# Mutating a minibinder against a Pseudonocardiales TIGR02453 family protein

The starting design is a 76-residue minibinder with four strands and a helix, sitting against a set of arginine-rich loops on a TIGR02453 family protein from Pseudonocardiales. All structures and binding outcomes here are computed, not measured.

Target sequence: MRPLWNRTAPHSVQSAVFTTDATAFLSEIAADNTAAFFAAHRHRHAGALDAPLRDLAAALAEEFGPLRVLRPHRNRRFRPDLPPYRTDAGLVGADPPRAVLLSATAFTVSVGPWRFDRGQRARFRAAVDDELGALLDGWTVASPRLTGLPRGVRTDDPHLPLLRLDGLQVQRSWPVGDWLGTGEPLRRVRETWRAAGPVLRWLDRHVGPPDPVVPRPRPPAVPTVAEEPG

Starting binder: MPEVLFYSDPFSSITIAVVENDDGTATVYILDADKGLVPESADDVTEEQALAILGPFDSFEEARAEAEEIAREHFE

The two are predicted to dock like this:
Amino acid sequence: MRPLWNRTAPHSVQSAVFTTDATAFLSEIAADNTAAFFAAHRHRHAGALDAPLRDLAAALAEEFGPLRVLRPHRNRRFRPDLPPYRTDAGLVGADPPRAVLLSATAFTVSVGPWRFDRGQRARFRAAVDDELGALLDGWTVASPRLTGLPRGVRTDDPHLPLLRLDGLQVQRSWPVGDWLGTGEPLRRVRETWRAAGPVLRWLDRHVGPPDPVVPRPRPPAVPTVAEEPG
Amino acid sequence: MPEVLFYSDPFSSITIAVVENDDGTATVYILDADKGLVPESADDVTEEQALAILGPFDSFEEARAEAEEIAREHFE
């Protein structure tokens, strides 16, 4: 007679990262983006989005560094025209910049600087080559692009599409589906960020970190903006 | 060349520009990130495009400090 506790459970619980209520909540908040809706449905956000995102962040942090869950509220100080709540949910990390984003329709994993500073942009433009083009095959590059011709670049430059980039954030995206309730979100994030290694190494070699701003000595007494001269 | 810094985030509705003025003061411009503009230099920043204009501040470092506080609040 075999002991009962030694058998493998035939219905082993998979680590369900996201239920269908994750994407349902995101669709519903988009349709009714109000404090009343959020207050009435706060536990759905907490259980279906916040908790599984914290679990995902914890599982990824040892390999990829600290990750933070995006807050559901928008800061509307300068954009009071926007709805008060995000219609997506996700994780962010730094050094390099990393993101995981779930919308009602898609799961997107990205890494790399979304936007270059002036020095990085100059070094990027000087370094764009066939190697970079080959490394980017199979990636979507999500960074902003100049609409015009970059300074000093001919209209017939074979690298013109890449030369217009103002950052090099690469990404992969999948339609939402039943796979969200399985181990697939964690697996796809890991695989995507590992696969970006060659792009990140190219960036390290050719672009480097943002230029430091040379600190000026801080004055001993600094007037606040609220002080008015007499 | 006038000193300029940009603070941007793919998850934010604003971009922040800190621009050194000719007299050594500095101005903070709040720009609409959803307009699709990619500012390349201080010359790309206009008052017409701004959602808000803060300052002028007595120095670039003071303007930068304000911009960093706004970025901390908006960029998560």

Binder Ile14, Ile30, Ala52 and Ile70 gather around target Phe78, while binder Asp32 and Asp34 form salt bridges with the neighbouring Arg79. Ser8 and Pro10, in a binder loop, lie against target Trp114. Toward the binder's C-terminus, Glu73, His74 and Glu76 meet target Arg77, Asn75 and Arg68, respectively.

## Design 1: L5E

L5E, in the binder's first strand, improves the modelled interface. Leu5 only grazes target Val213, and Glu5 has no consistent partner, so direct contacts don't explain the gain. The pose shifts, however: binder Glu3 trades target Arg216 for Arg118, and binder Glu20 also lets go of Arg216. The benefit may come from this repositioning, or from extra negative charge facing a basic surface. Glu5 is carried forward.

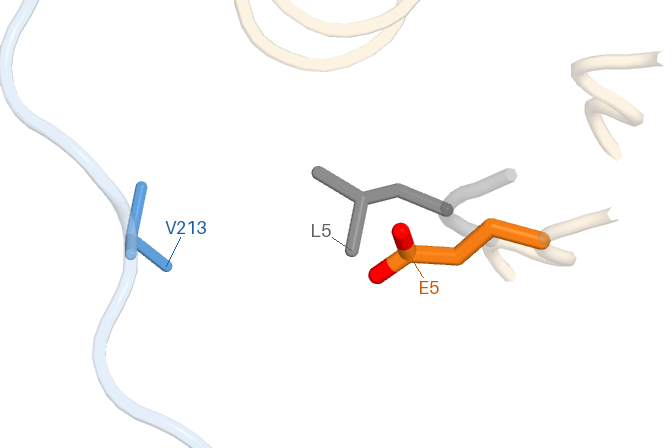
L5E near target Val213, with the old side chain gray, the new one orange and target residues blue. In every panel, a dashed line is a polar contact in that particular model; the description keeps to bonds found in a majority of the models.

## Design 2: S8A and S13G

With the loop mutations S8A and S13G, the design ranks higher and becomes the running best. Ala8 stays against target Trp114 but gives up the serine's hydrogen bond to Arg115. Gly13 keeps the backbone hydrogen bond to target Arg79, and binder Ile14 now rests against that arginine. Binder Glu5 gains a hydrogen bond to the backbone of target Arg118, despite coming close to the acidic Asp117. Smaller residues may let the loop settle differently, though neither mutation can be credited alone.

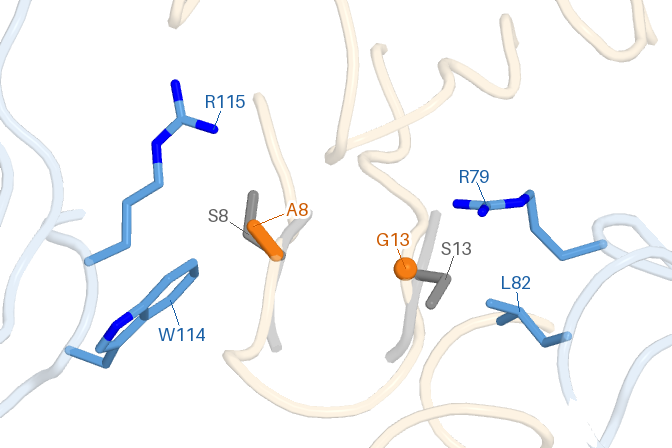
S8A and S13G with target Arg79, Leu82, Trp114 and Arg115.

## Design 3: E5L and E40V

Combining E5L with E40V makes the design far less likely to bind, by the model. In the running best, Glu5 bonds to the backbone of target Arg118, and Glu40, in a loop, pairs with target Arg125 and touches Leu146. The variant cannot be placed reliably. Losing two acids that face a basic target is a plausible cause, and both glutamates stay.

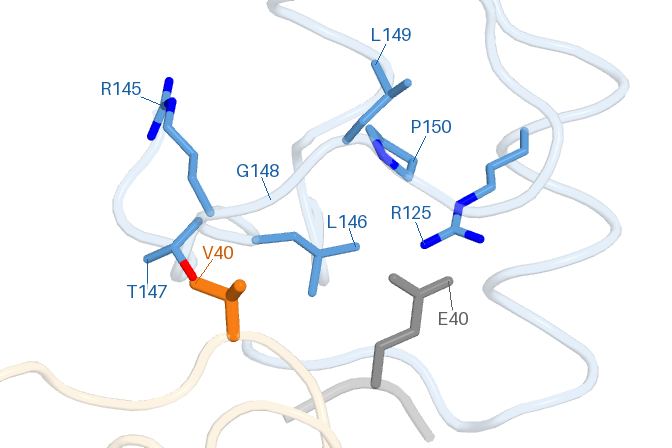
E40V laid onto the earlier design's pose, near target Arg125, Leu146 and Thr147.

## Design 4: D32R

D32R, in the third strand, ranks far lower and is dropped. Asp32 lies against target Arg79 and forms a salt bridge with it, whereas the arginine variant finds no convincing placement. Reversing the charge probably turns that attraction into repulsion.

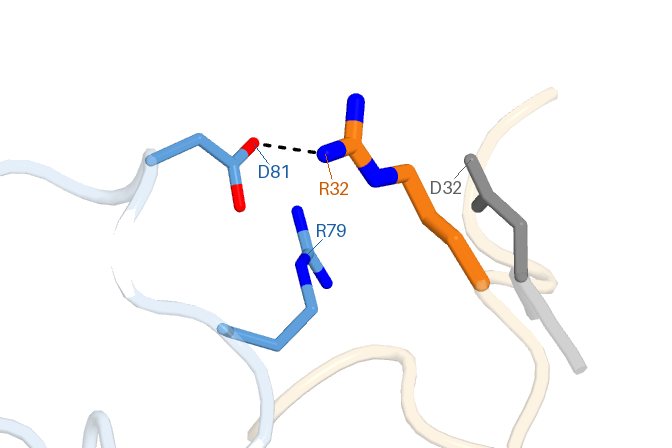
D32R beside target Arg79 and Asp81.

## Design 5: D9T and P10R

Under D9T and P10R, the modelled interface deteriorates sharply. Asp9 only brushes target Trp114, and Thr9 makes no lasting contact. Arg10 keeps the proline's contact with Trp114 and adds a hydrogen bond to target Gln169, so the local contacts hardly explain the drop. The loop may miss the proline's rigidity, or the shift toward positive charge may be costly. Neither mutation is kept.

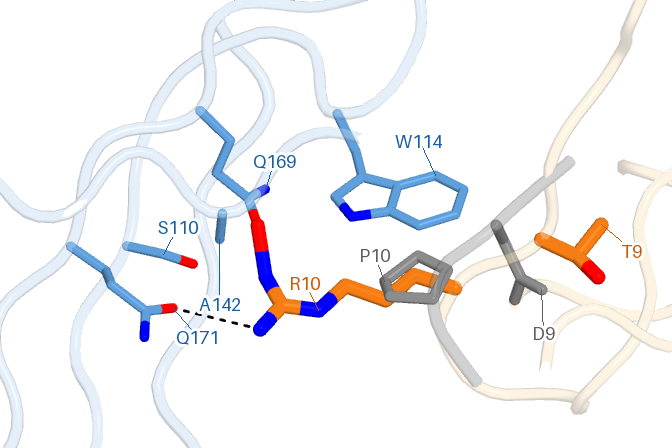
D9T and P10R with target residues including Trp114 and Gln169.

## Design 6: E76R

The E76R design is expected to be a much weaker binder than the running best. Glu76, the binder's last residue, holds target Arg68 through a salt bridge and a backbone hydrogen bond, and leans on target Leu70. With arginine there, the complex is too uncertain to read. Repulsion from Arg68 is the likely reason, suggesting that even a terminal residue can matter.

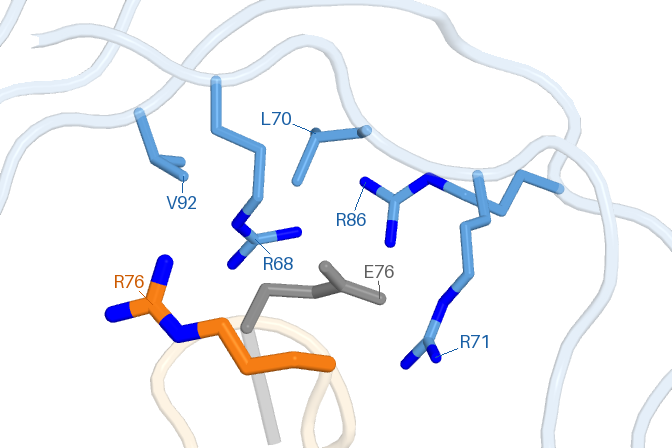
E76R overlaid on the earlier pose, with target Arg68, Leu70, Arg71 and Arg86.

## Design 7: D9Q and E40V

D9Q together with E40V ranks much worse and is set aside. Gln9 skims target Trp114 just as Asp9 does. Val40 still touches target Leu146 but cannot form the salt bridge to Arg125, and binder Val38 slips off Leu146. Both designs containing E40V fare badly, which hints that Glu40 matters, but each also removes a second acid.

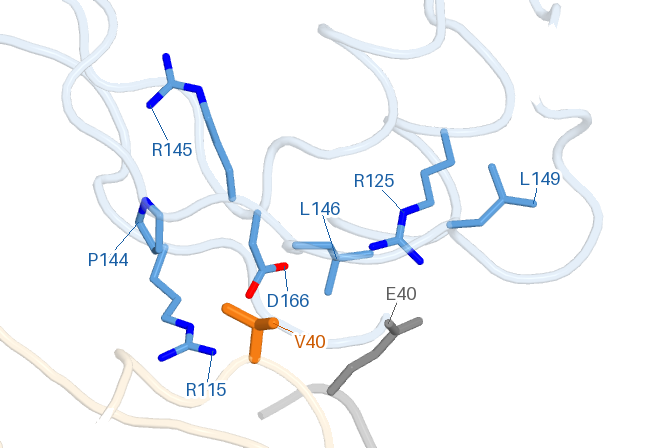
E40V among target Arg125, Pro144 and Leu146.

## Design 8: V38R and H74E

V38R with H74E leaves the ranking about where it is, and the running best stands. Val38 touches target Pro144 and Leu146, while Arg38 keeps only Pro144 and sits near the like charge of target Arg115. In the binder's helix, Glu74 retains the histidine's contacts with target Asn75 and Phe78, loses Arg77 and adds a hydrogen bond to Asn75. The mutations may each be harmless or may offset one another, as their charges do.

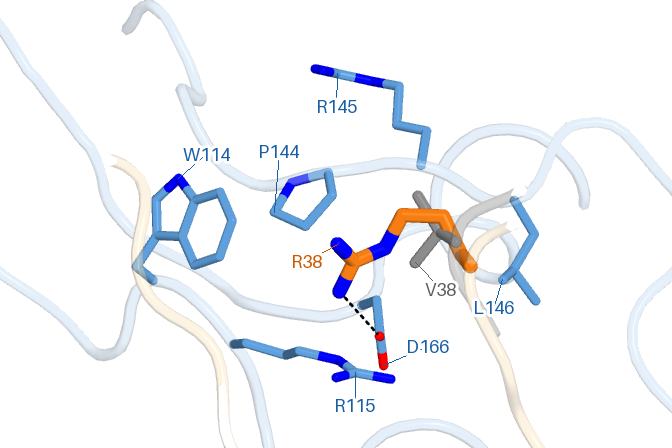
V38R with target Arg115, Pro144 and Leu146.

## Design 9: L51W

With L51W in the fourth strand, the model finds binding far less likely. Leu51 rests against target Arg79, and the tryptophan variant has no dependable docked position. The indole may simply be too bulky for the space beside that arginine. Leucine stays.

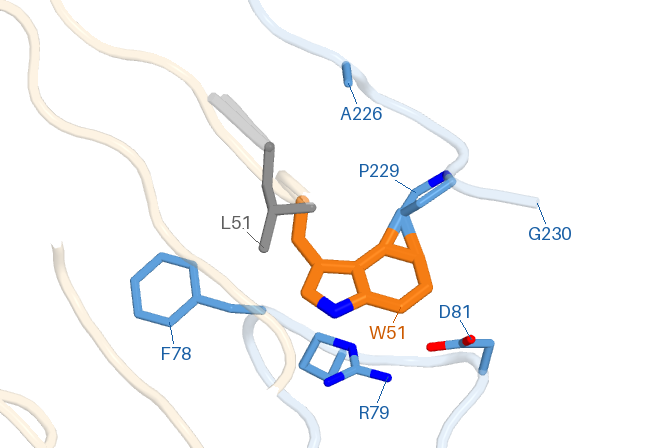
L51W near target Phe78, Arg79 and Asp81.

## Design 10: E40F and H74R

The pair E40F and H74R ranks far below the running best. No trustworthy complex emerges, so only the old contacts offer clues. Phe40 removes the acid that pairs with target Arg125, and Arg74 puts a positive charge where His74 touches target Asn75, Arg77 and Phe78. Either could be responsible.

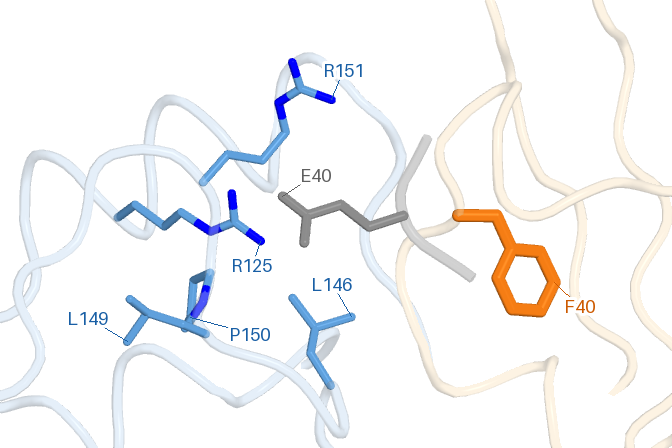
E40F placed on the earlier pose, near target Arg125, Leu146 and Arg151.

## Design 11: A8E and E76R

A8E plus E76R is predicted to give a far weaker binder, and both are discarded. Ala8 lies against target Trp114 and Glu76 pairs with target Arg68, but the model cannot say where their replacements sit. E76R causes a large drop by itself, so this tells us little about Glu8, except that it does not rescue the design.

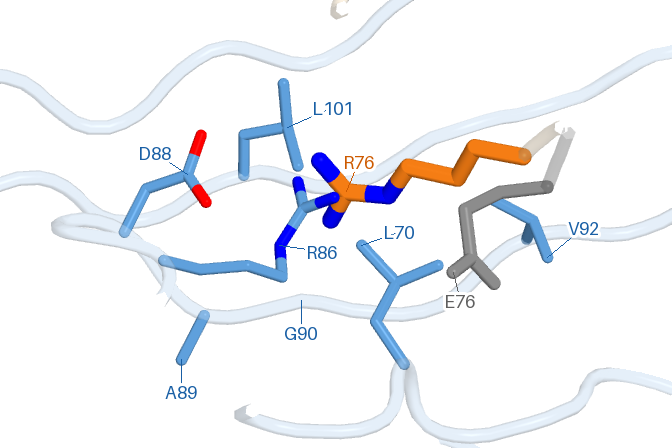
E76R superimposed on the earlier pose, with target Leu70, Arg86 and Val92.

## Design 12: E73Y and E76A

When E73Y and E76A go in together, the modelled interface deteriorates badly. Glu73 forms a salt bridge with target Arg77 and a backbone hydrogen bond to Asn75, whereas Tyr73 merely grazes Asn75. Ala76 keeps the backbone hydrogen bond to target Arg68 but loses the salt bridge and the contact with Leu70. No positive residue is added, which suggests that losing these ion pairs is costly in itself. Both glutamates remain.

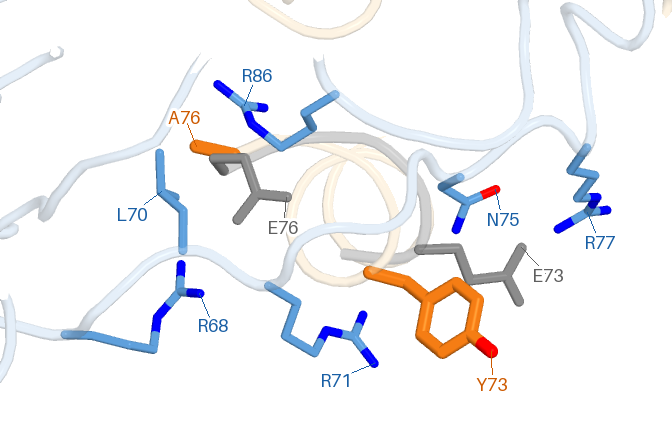
E73Y and E76A with target Arg68, Leu70, Asn75 and Arg77.

## Design 13: D9E and E73N

D9E with E73N ranks far lower and is not carried forward. Glu9 preserves both the aspartate's charge and its glancing contact with target Trp114. Asn73 loses the salt bridge to target Arg77 and scarcely reaches Asn75, much like Tyr73. The lost bridge is the natural suspect, although every design that alters Asp9 also falls steeply, so a role for that residue in shaping its loop remains possible.

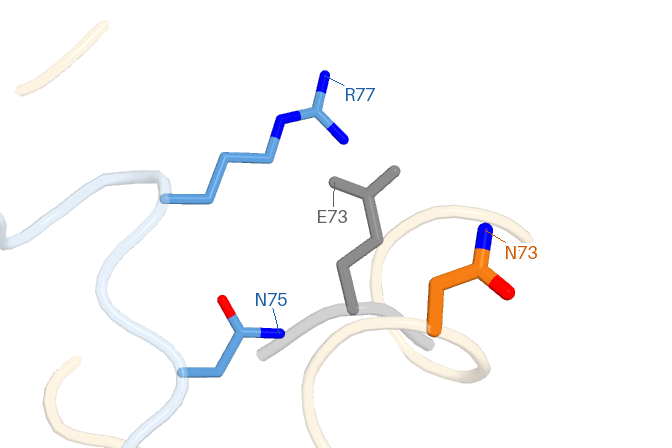
E73N beside target Asn75 and Arg77.

## Design 14: L54F and H74M

L54F and H74M make the design more likely to bind, by the model, and it becomes the running best. Leu54, in the fourth strand, has no regular contact with the target, but Phe54 reaches target Phe78. Met74 keeps the histidine's contacts with target Asn75 and Phe78 while giving up Arg77. Binder Leu51 and Ile70 also close in on Phe78. A fuller hydrophobic pocket around that ring probably explains the gain, though the two mutations are not tested separately.

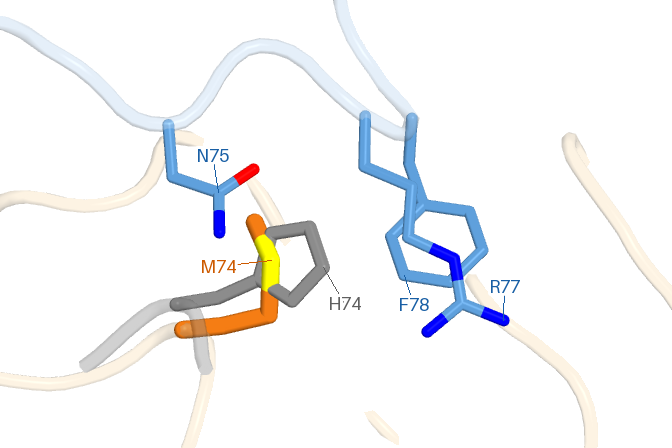
H74M with target Asn75, Arg77 and Phe78.

## Design 15: E5R and M74Q

With E5R and M74Q, the design ranks worse than the running best. Arg5 forms salt bridges with target Asp117 and Asp211, which looks attractive. But Glu5's hydrogen bond to the backbone of target Arg118 disappears, as does binder Glu3's salt bridge to that arginine. Gln74 keeps methionine's contacts and adds a hydrogen bond to target Asn75, yet brings a polar amide close to Phe78. Either trade may cost more than the new bonds return.

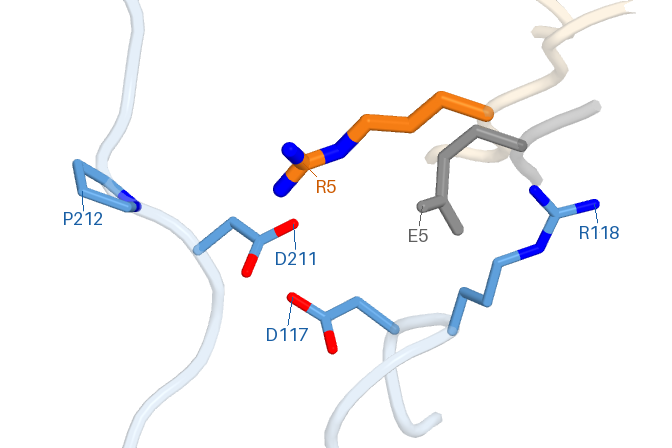
E5R among target Asp117, Arg118, Asp211 and Pro212.

## Design 16: D32L

D32L is expected to weaken binding, so Asp32 stays. Leu32 still lies against target Arg79 but forms no salt bridge, and binder Leu51 loses touch with target Phe78. The drop is smaller than with D32R, albeit from a different running best. That fits a position where an acid is favored, a neutral side chain forfeits attraction and a base adds repulsion.

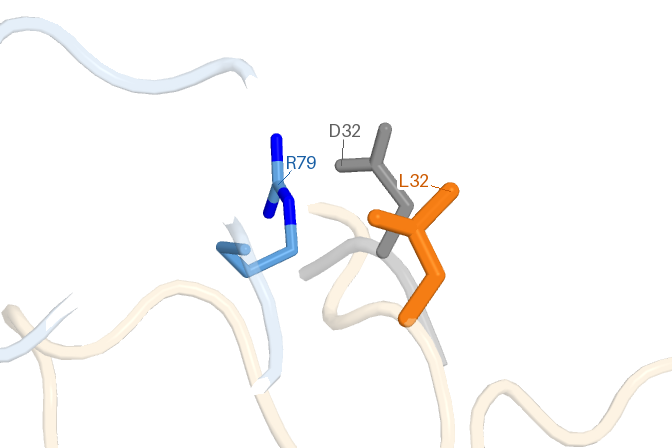
D32L beside target Arg79.

## The final design: L5E, S8A, S13G, L54F and H74M

Design 14 is the best overall, ranking far higher than the start, with a confidently predicted interface.

Final binder: MPEVEFYADPFSGITIAVVENDDGTATVYILDADKGLVPESADDVTEEQALAIFGPFDSFEEARAEAEEIAREMFE

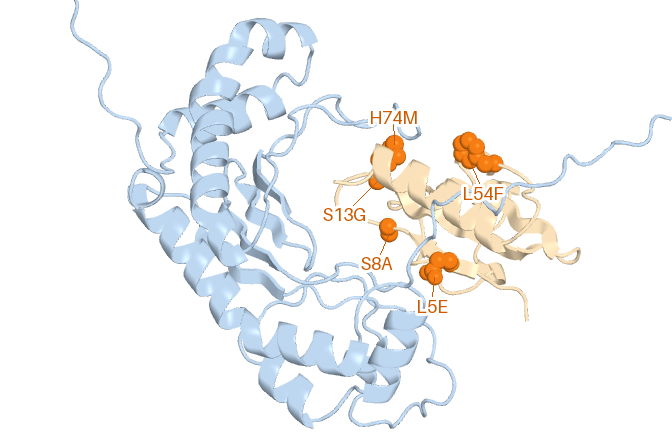
The whole final complex, with the target pale blue, the binder pale orange and the side chains that differ from the start as orange spheres.

## What this target wants from a binder

The predictions favor a hydrophobic pocket for target Phe78, with acids to meet the surrounding arginines. Binder Ile14, Ile30, Leu51, Ala52, Phe54, Ile70 and Met74 make the pocket. Binder Asp32 and Asp34 pair with target Arg79, Glu73 with target Arg77, and Glu76 with target Arg68. Single mutations support the acids at positions 32 and 76, while the case for Glu73 rests on paired mutations, and Asp34 is untested.

Elsewhere, the model prefers glutamate to leucine at binder position 5, near target Arg118, and favors the small Ala8 and Gly13 together in the loop that meets target Trp114 and Arg79. Binder Asp9, Pro10 and Glu40 look worth keeping, although none is changed alone. In the final complex, Glu40 hydrogen-bonds to target Thr147 and Gly148 instead of pairing with Arg125.

The predictions argue against neutralizing or reversing the acids that face arginines, and against tryptophan at binder position 51. They also show that a new salt bridge or hydrogen bond is no guarantee of a higher-ranking design.